# Fitting an antibody to a chorismate mutase domain-containing protein

A glycine sits in a short loop between two helices of our target, a chorismate mutase domain-containing protein. Having no side chain, it leaves its backbone open to a binder, here an antibody Fv. Nothing below was measured: both the structures and the outcomes are computed predictions.

Target sequence: MRLDEIQSKTPVSDITKDIAFDKSLYQKVIKIINKRIKLGDLGAGAAKRSVIKRWKTGDRIAQGYNADLSKINLSISDVLK

Starting antibody: VH: QVQLVQSGAEVKKPGSSVKVSCKASGGTSETDSFSWVRQAPGQGLEWMGWIHIHNGNTNYAQKFQGRVIITADESSNTAYMELNSLKSEDTAVYYCAKLVWIDDDDDDDDDLDAETIWGQGTMVTVSS VL: DIVLTQTPLSLPVSLGDQASISCRSSQSLLDDNSILGLHWYLQKPGQSPKLLIYKISNRASGVPDRFSGSGSGTDFTLKISRVEAEDLGVYFCSQLGYDLVLTFGAGTKLELK

This is the structural model for those sequences.
């Protein structure tokens, strides 16, 4: 198992299950993913599609977004800092 | 205005290699990338690969994987494309293209926007 | 893997004609599949491609208003209301994927009858 594969599987934080995922947080998530796209992270496009799909279908549960971010070695915590 | 200047035309024999340079004017950004695109005579445009000049990461089209090497020198704002084991089918004009992101510091702007700037092209002819 | 299919590949015209060029993508180019939407380039002999239309319908700086782009999703069209001699050349549609791969149509040669 490669080091970057291990890092890309950052576990979902339990604290995210109580966070309301509002439009402000959605916009911050999109911004951080866009930065990864600009840096050539080949997985960032897929993450963006998953995040947009969740938002458009009305999903407001942070755990799913955190899972999408974990595919590119990010978390909701990274977005909130 | 950013301009890309490529190295001059080359005539090569089959089995040899060619290395084309592309120097960009202006400043650099950590998100800058250069693509290489070729066009055989009378044919369309074919993407070969890109490099991010700041971190050196590359992505190659599968057709060229193993034959193309794209490198960069951030200090001189220059990208290079080396194509090995040349065949007559590799005769083409080789373009570099720089992807420059338009800054979106606006808090409400979540759209990506970019400009693609092309070099003048480098003719590489492969003949015996 | 987005594939752009242009039709026609050759479009013979007389000066003053209206011209229409089609580009069809294998997948929708809405925000979640393409970064910049569809671009159109004009390439004249011996020159690099020059941007004509960006983001489907926006004319690049200096491009005359006889050029217009339209479309959505998978189907896109470039129209020239009155062809002039300076418009002759090869037209390419293009898009930029989220993997930063540039994709091109095969080109449409606009040429005199």
């Amino acid at each position: 198992m490669r080091l970057d594969e291990i890092q890309s599987k950052t576990p979902v934080s339990d604290i995210t299950k109580d966070i309301a995922f509002d439009k402000s947080l959605y916009q911050k998530v999109i911004k951080i993913i866009n930065k990864r796209i600009k840096l050539g992270d080949l997985g960032a496009g897929a993450a963006k599609r998953s995040v947009i799909k969740r938002w458009k279908t009305g999903d407001r549960i942070a755990q799913g977004y955190n899972a999408d971010l974990s595919k590119i070695n990010l978390s909701i915590s990274d977005v909130l800092k | 205005q950013v301009q890309l200047v490529q190295s001059g035309a080359e005539v090569k024999k089959p089995g040899s290699s060619v290395k084309v340079s592309c120097k960009a004017s202006g400043g650099t950004s950590e998100t800058d990338s250069f693509s290489w695109v070729r066009q055989a005579p009378g044919q369309g445009l074919e993407w070969m690969g890109w490099i991010h000049i700041h971190n050196g990461n590359t992505n190659y089209a599968q057709k060229f994987q193993g034959r193309v090497i794209i490198t960069a020198d951030e200090s001189s704002n220059t990208a290079y494309m080396e194509l090995n084991s040349l065949k007559s089918e590799d005769t083409a004009v080789y373009y570099c293209a720089k992807l420059v992101w338009i800054d979106d510091d606006d808090d409400d702007d979540d759209d990506l926007d970019a400009e693609t700037i092309w070099g003048q092209g480098t003719m590489v002819t492969v003949s015996s | 893997d987005i594939v752009l299919t242009q039709t026609p590949l050759s479009l013979p015209v007389s000066l003053g004609d209206q011209a229409s060029i089609s580009c069809r993508s294998s997948q929708s180019l809405l925000d979640d599949n393409s970064i910049l939407g569809l671009h159109w380039y004009l390439q004249k002999p011996g020159q690099s491609p020059k941007l004509l239309i960006y983001k489907i319908s926006n004319r690049a700086s200096g491009v005359p208003d006889r050029f217009s782009g339209s479309g959505s999703g998978t189907d896109f069209t470039l129209k020239i209301s009155r062809v002039e001699a300076e418009d002759l050349g090869v037209y390419f549609c293009s898009q930029l994927g989220y993997d930063l791969v540039l994709t091109f149509g095969a080109g449409t040669k606009l040429e005199l009858k």

Antibody residues carry HC for the heavy chain or LC for the light chain, and unprefixed residues belong to the target. Numbering is sequential along each chain, without an antibody numbering scheme.

That glycine is Gly40. At the start, HC Trp50 and HC His52 lie against it, while HC Glu30 touches Leu39 and forms a salt bridge with Lys35. HC Trp101 meets Lys38, and HC Leu112 covers Asn34, Ile37 and Lys38 on the helix before the loop. LC Tyr98 reaches from Ile37 to Gly45 and Lys48 on the helix after it. This design is our first lead.

## 1. HC D110Y and LC D99W

Problem: Is it correct to say that the HC D110Y, LC D99W variant outperforms the current lead in predicted binding?

Solution: Incorrect; they are on par. HC Tyr110 keeps a backbone hydrogen bond to Asn34 but trades contact with Ile30 for packing and a hydrogen bond at Gln27. LC Trp99 covers Leu42, which aspartate only grazed. New hydrogen bonds reach the target loop, but the Lys35 salt bridge goes, so gains and losses may cancel.

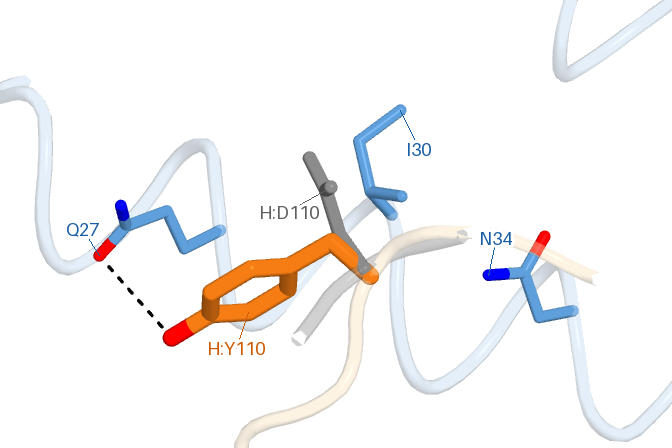
HC D110Y beside Gln27, Ile30 and Asn34, with the old side chain gray, the new one orange and target residues blue. Dashes in these pictures mark polar contacts in a single prediction; the text goes by what most predictions agree on, which may be fewer bonds.

## 2. HC T31S and HC L112V

Problem: Suppose we introduce HC T31S and HC L112V. What happens to binding?

Solution: It is predicted to weaken. HC Thr31 lay against Lys35, Lys38 and Leu39, and HC Leu112 against Asn34, Ile37 and Lys38. Each swap removes a carbon and may loosen that packing, but the variant cannot be placed reliably enough to tell.

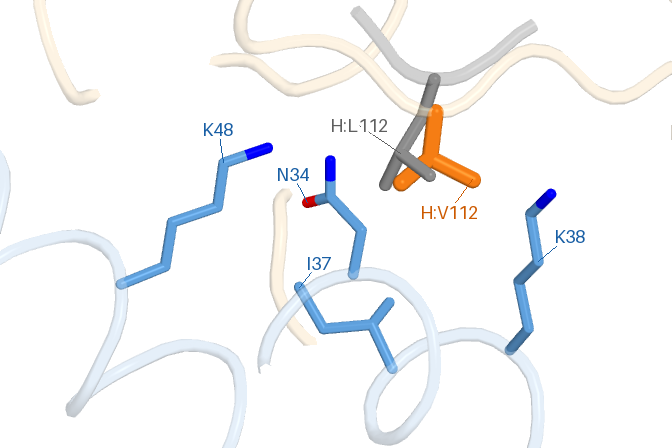
HC L112V with Asn34, Ile37, Lys38 and Lys48.

## 3. HC N55F and LC L100T

Problem: Does the HC N55F, LC L100T variant show higher predicted affinity than the current lead?

Solution: No, it is greatly diminished. HC Asn55 only brushed Leu39, and LC Leu100 only brushed Ile37 and Gly40. Such light contacts do not explain so large a drop, and the variant's modelled position is too uncertain to help.

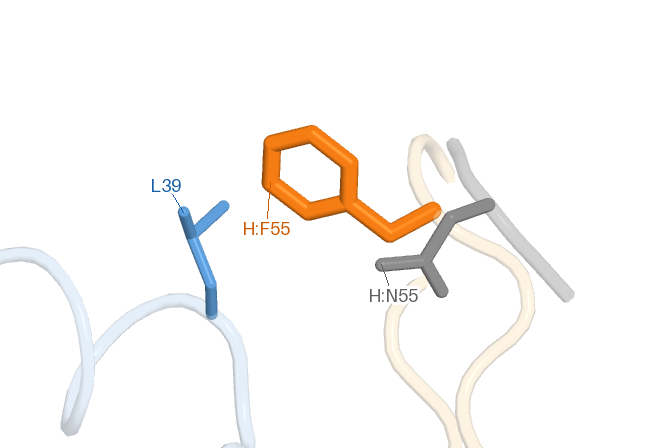
HC N55F near Leu39, with the variant laid onto the earlier design's pose.

## 4. HC H52E and HC D110I

Problem: Can we say that HC H52E with HC D110I beats the current lead in modelled binding?

Solution: We cannot; it underperforms. HC Ile110 adds contact with Gln27 and Lys31. However, HC Glu52 gives up histidine's packing on Leu39 and Gly40 and its hydrogen bond to the Gly40 backbone, while HC Glu30 loses Lys35 and Leu39. The losses around the loop plausibly outweigh the gains.

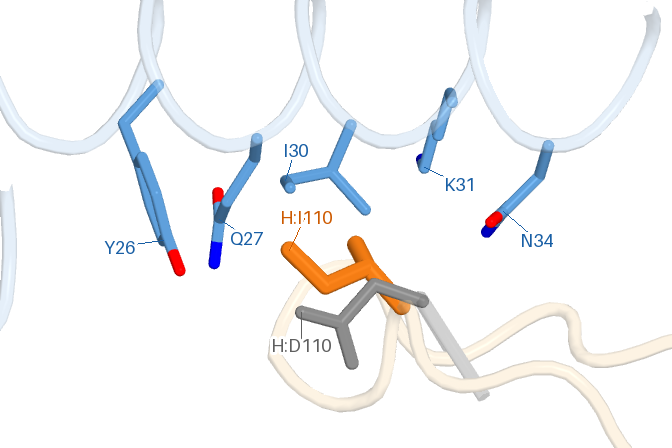
HC D110I among Gln27, Ile30, Lys31 and Asn34.

## 5. HC D111S and LC Y98L

Problem: Suppose the binder takes HC D111S and LC Y98L. How does binding respond?

Solution: It is predicted to improve, and this becomes the current lead. LC Leu98 keeps Gly45 and Lys48 and exchanges Ile37 for Arg49. HC Ser111 skims Asn34 and Lys38, where aspartate made no lasting contact. HC His52 and HC Asn57 gain hydrogen bonds to the backbones of Leu39 and Gly40, respectively. The antibody may sit better on the loop, though neither swap can be credited alone.

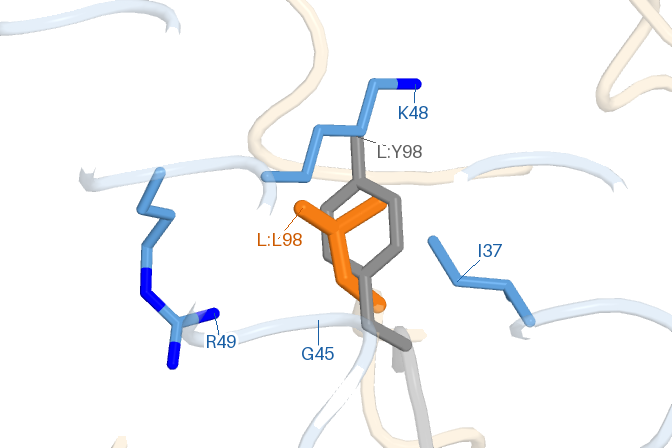
LC Y98L with Ile37, Gly45, Lys48 and Arg49.

## 6. HC W101L and LC I35L

Problem: Do HC W101L and LC I35L enhance predicted affinity over the current lead?

Solution: No, it falls sharply. HC Trp101 rested on Lys38, while LC Ile35 scarcely reached Ile37. Leucine may be a poor substitute for a broad ring against lysine's long chain, but no dependable structure emerges to check this.

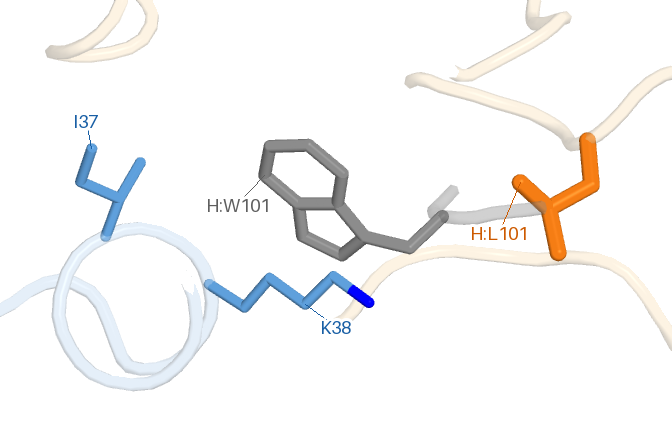
HC W101L near Ile37 and Lys38, with the variant laid onto the earlier design's pose.

## 7. HC E30G and LC D31T

Problem: Is it correct to expect the HC E30G, LC D31T variant to bind better than the current lead?

Solution: Incorrect; it is predicted to underperform. HC Gly30 loses glutamate's contact with Leu39, and LC Thr31 grazes Lys48 instead of Ile52. Packing on Lys38, Gly40 and Ile52 slips elsewhere, which a new hydrogen bond to Lys48 apparently cannot offset.

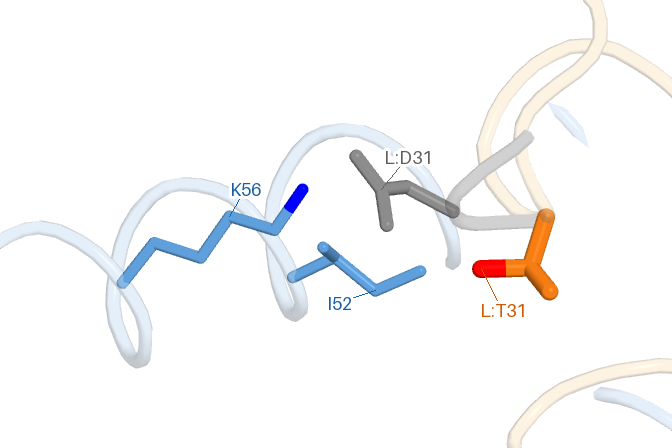
LC D31T with Ile52 and Lys56.

## 8. LC L100F

Problem: Suppose LC L100F is the only swap. What happens to binding?

Solution: Modelled binding improves, and we carry the swap forward. Leucine hardly reached Ile37, whereas phenylalanine packs against it, and HC Asn55 gains a hydrogen bond to the Gly40 backbone. The larger nonpolar side chain probably fills spare room beside Ile37.

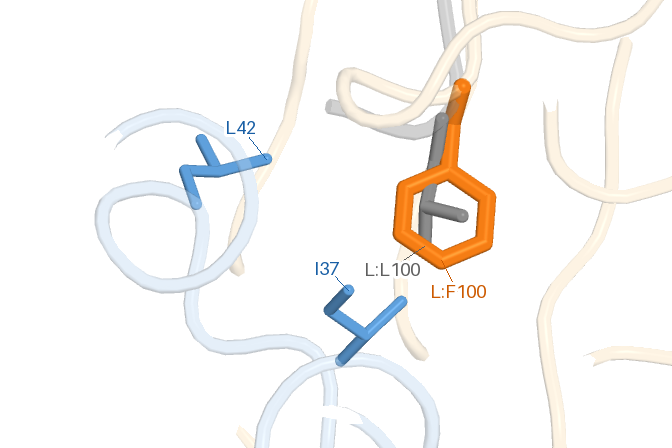
LC L100F beside Ile37 and Leu42.

## 9. HC E30G

Problem: Does HC E30G alone give higher computed affinity than the current lead?

Solution: No, it is diminished. Packing on Leu39 fades to a touch, and HC Asn55 loses its bond to Gly40. Glutamate's methylene groups may provide useful cover for Leu39, or glycine may make the antibody loop too flexible.

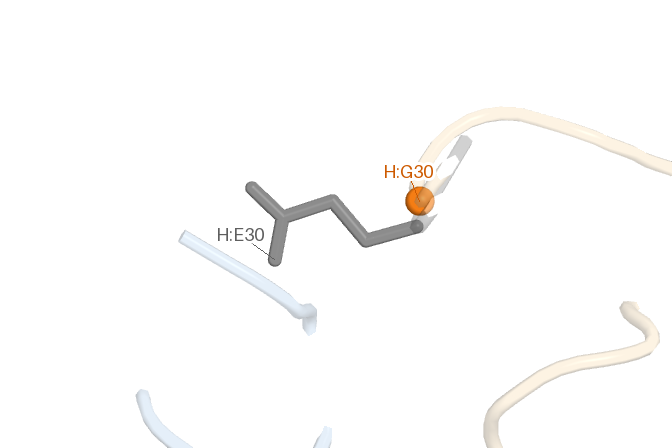
HC E30G, with the old binder laid onto the new pose and no target residue close enough to draw.

## 10. LC I35L and LC D99Y

Problem: Is it true that LC I35L with LC D99Y outperforms the current lead in predicted binding?

Solution: True, and both swaps join the current lead. LC Tyr99 lies on Leu42, where aspartate had no stable contact, and LC Leu35 retains Ile37. HC Trp101 gains Ile37 and LC Phe100 gains Gly40, although HC Asn55 loses its Gly40 bond. A ring plausibly suits nonpolar Leu42 better than a charge does. Since LC I35L is tolerated here, suspicion in variant 6 shifts toward HC W101L.

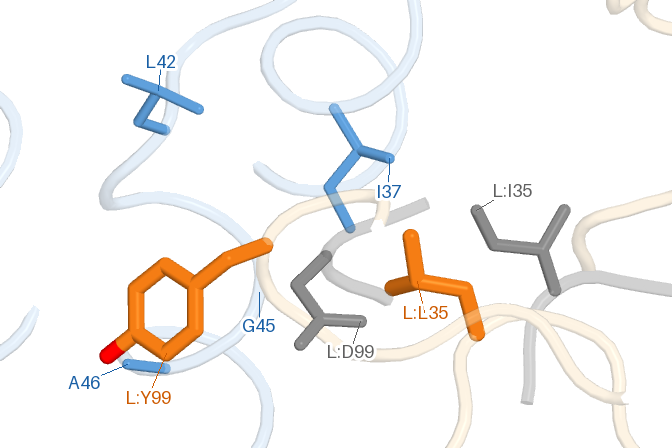
LC I35L and LC D99Y with Ile37, Leu42, Gly45 and Ala46.

## 11. HC E30R and LC L98F

Problem: Suppose we make HC E30R and LC L98F. What becomes of binding?

Solution: It is expected to weaken. HC Arg30 still meets Leu39, and LC Phe98 still meets Gly45 and Arg49, so the contacts leave the decline unexplained.

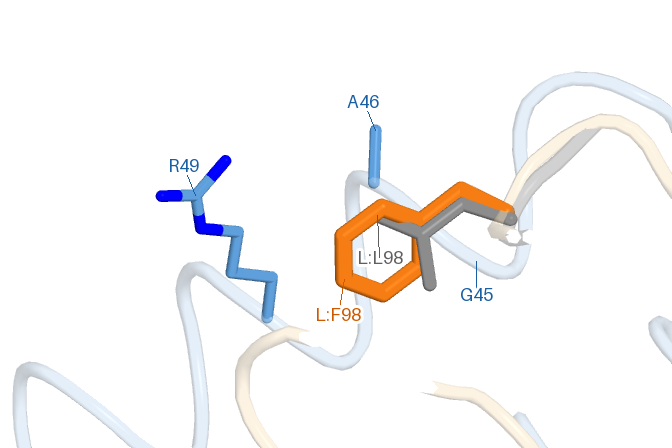
LC L98F with Gly45, Ala46 and Arg49.

## 12. LC L98W

Problem: Does LC L98W enhance modelled affinity over the current lead?

Solution: No, it is much diminished. Tryptophan keeps leucine's partners, Gly45 and Arg49, and HC Asp107 gains a salt bridge with Lys31, but HC Trp50 comes off Gly40. A bulky ring against the helix may prop the antibody away from the loop.

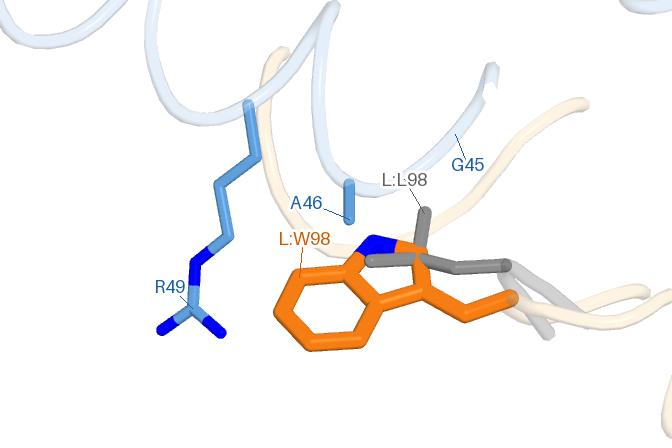
LC L98W with Gly45, Ala46 and Arg49.

## 13. HC E30S and LC L98Y

Problem: Is it correct to say that HC E30S with LC L98Y surpasses the current lead in predicted binding?

Solution: Incorrect; it underperforms. The short HC Ser30 only skims Lys38 and Leu39, and LC Tyr98 keeps Gly45 but loses Arg49. Both positions give up packing, so either could be responsible.

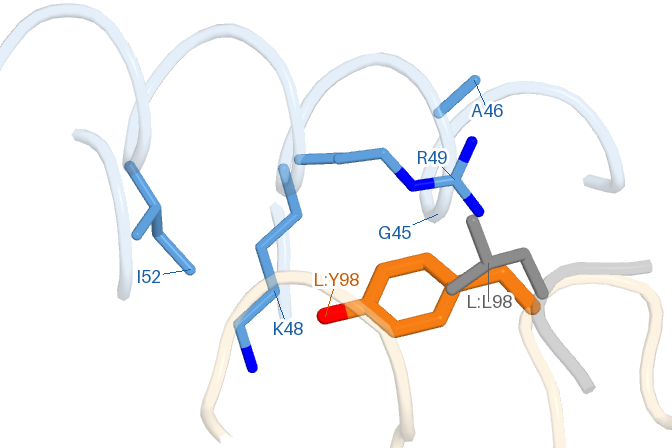
LC L98Y with Gly45, Lys48, Arg49 and Ile52.

## 14. LC Y99M and LC F100A

Problem: Suppose LC Y99M and LC F100A come in together. How does binding change?

Solution: It is predicted to weaken severely. The rings they replace together covered Ile37, Gly40 and Leu42, whereas methionine and alanine merely brush Leu42. HC Trp50 also loses Gly40, suggesting that packing by the two chains is interdependent.

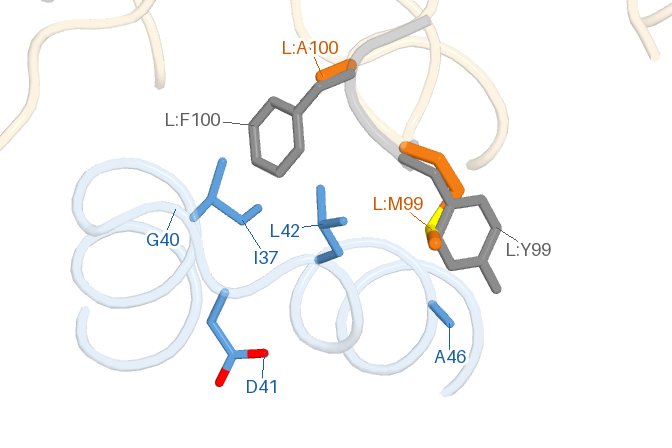
LC F100A and LC Y99M with Ile37, Gly40 and Leu42.

## 15. HC E30R and LC D32S

Problem: Does the HC E30R, LC D32S variant show enhanced predicted affinity over the current lead?

Solution: No, it is comparable, so neither swap is kept. HC Arg30 has only a light touch on Lys38 and Leu39, LC Ser32 retains aspartate's contact with Arg49, and LC Asp31 gains a salt bridge with Lys56. This hints that LC L98F was the burden in variant 11, though the new bridge could mask a cost of arginine.

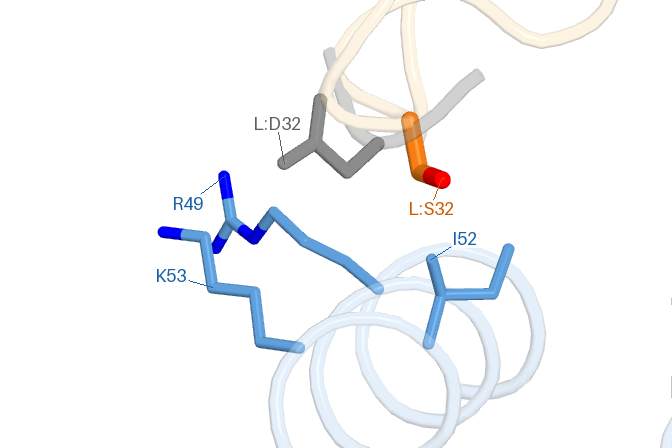
LC D32S with Arg49, Ile52 and Lys53.

## 16. HC L112R and LC D31E

Problem: Can we say that HC L112R with LC D31E outperforms the current lead in computed binding?

Solution: We cannot; it does worse. LC Glu31 packs on Ile52, which the shorter aspartate just reached, but HC Arg112 abandons Asn34, Ile37 and Lys38. A positive charge probably fits poorly beside an isoleucine and a lysine.

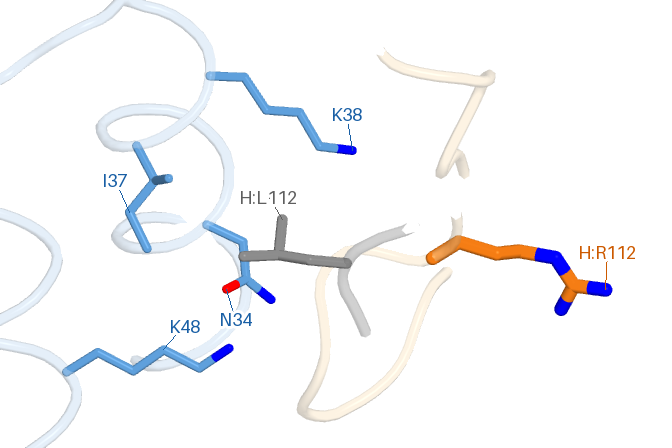
HC L112R with Asn34, Ile37, Lys38 and Lys48.

## 17. LC L98S and LC F100S

Problem: Suppose we introduce LC L98S and LC F100S. What happens to binding?

Solution: It is predicted to weaken greatly. LC Ser98 replaces packing on Gly45 and Arg49 with a hydrogen bond to Arg49. LC Ser100 loses Ile37, Gly40 and Leu42, and HC Trp50 again leaves Gly40. The polar bond seems a poor exchange for so much nonpolar contact.

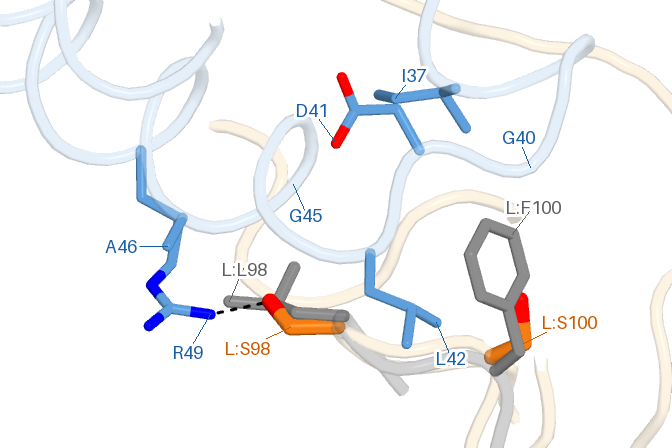
LC L98S and LC F100S with Ile37, Gly40, Leu42, Gly45 and Arg49.

## What the target wants

The best design is variant 10, predicted to bind far better than the start. It carries HC D111S, LC I35L, LC Y98L, LC D99Y and LC L100F.

Final antibody: VH: QVQLVQSGAEVKKPGSSVKVSCKASGGTSETDSFSWVRQAPGQGLEWMGWIHIHNGNTNYAQKFQGRVIITADESSNTAYMELNSLKSEDTAVYYCAKLVWIDDDDDDDDSLDAETIWGQGTMVTVSS VL: DIVLTQTPLSLPVSLGDQASISCRSSQSLLDDNSLLGLHWYLQKPGQSPKLLIYKISNRASGVPDRFSGSGSGTDFTLKISRVEAEDLGVYFCSQLGLYFVLTFGAGTKLELK

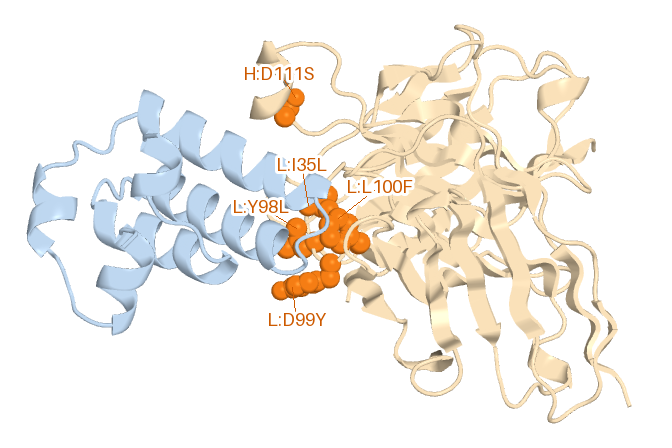
The final complex, with the target pale blue, the binder pale orange and side chains that differ from the start as orange spheres.

The predictions favor a close fit from Ile37 to Leu42. Polar HC His52, HC Asn55 and HC Asn57 hydrogen-bond to the backbone around Gly40, while aromatic HC Trp50, LC Tyr99 and LC Phe100 cover the loop. Among the retained swaps, only LC L100F shows its benefit in isolation.

On the helices, they favor nonpolar cover: HC Trp101 and HC Leu112 on Ile37 and Lys38, LC Leu35 on Ile37, and a medium-sized LC Leu98 on Gly45 and Arg49. HC Asp103 pairs with the charge of Lys38, and HC Glu30 is long enough to lie against Leu39.

They disfavor tryptophan at LC 98 and glycine at HC 30. Paired swaps also caution, less certainly, against other rings at LC 98, small residues at LC 100, and replacing HC His52, HC Trp101 or HC Leu112. In these models, new contacts at the rim do not make up for a lost hold on Gly40.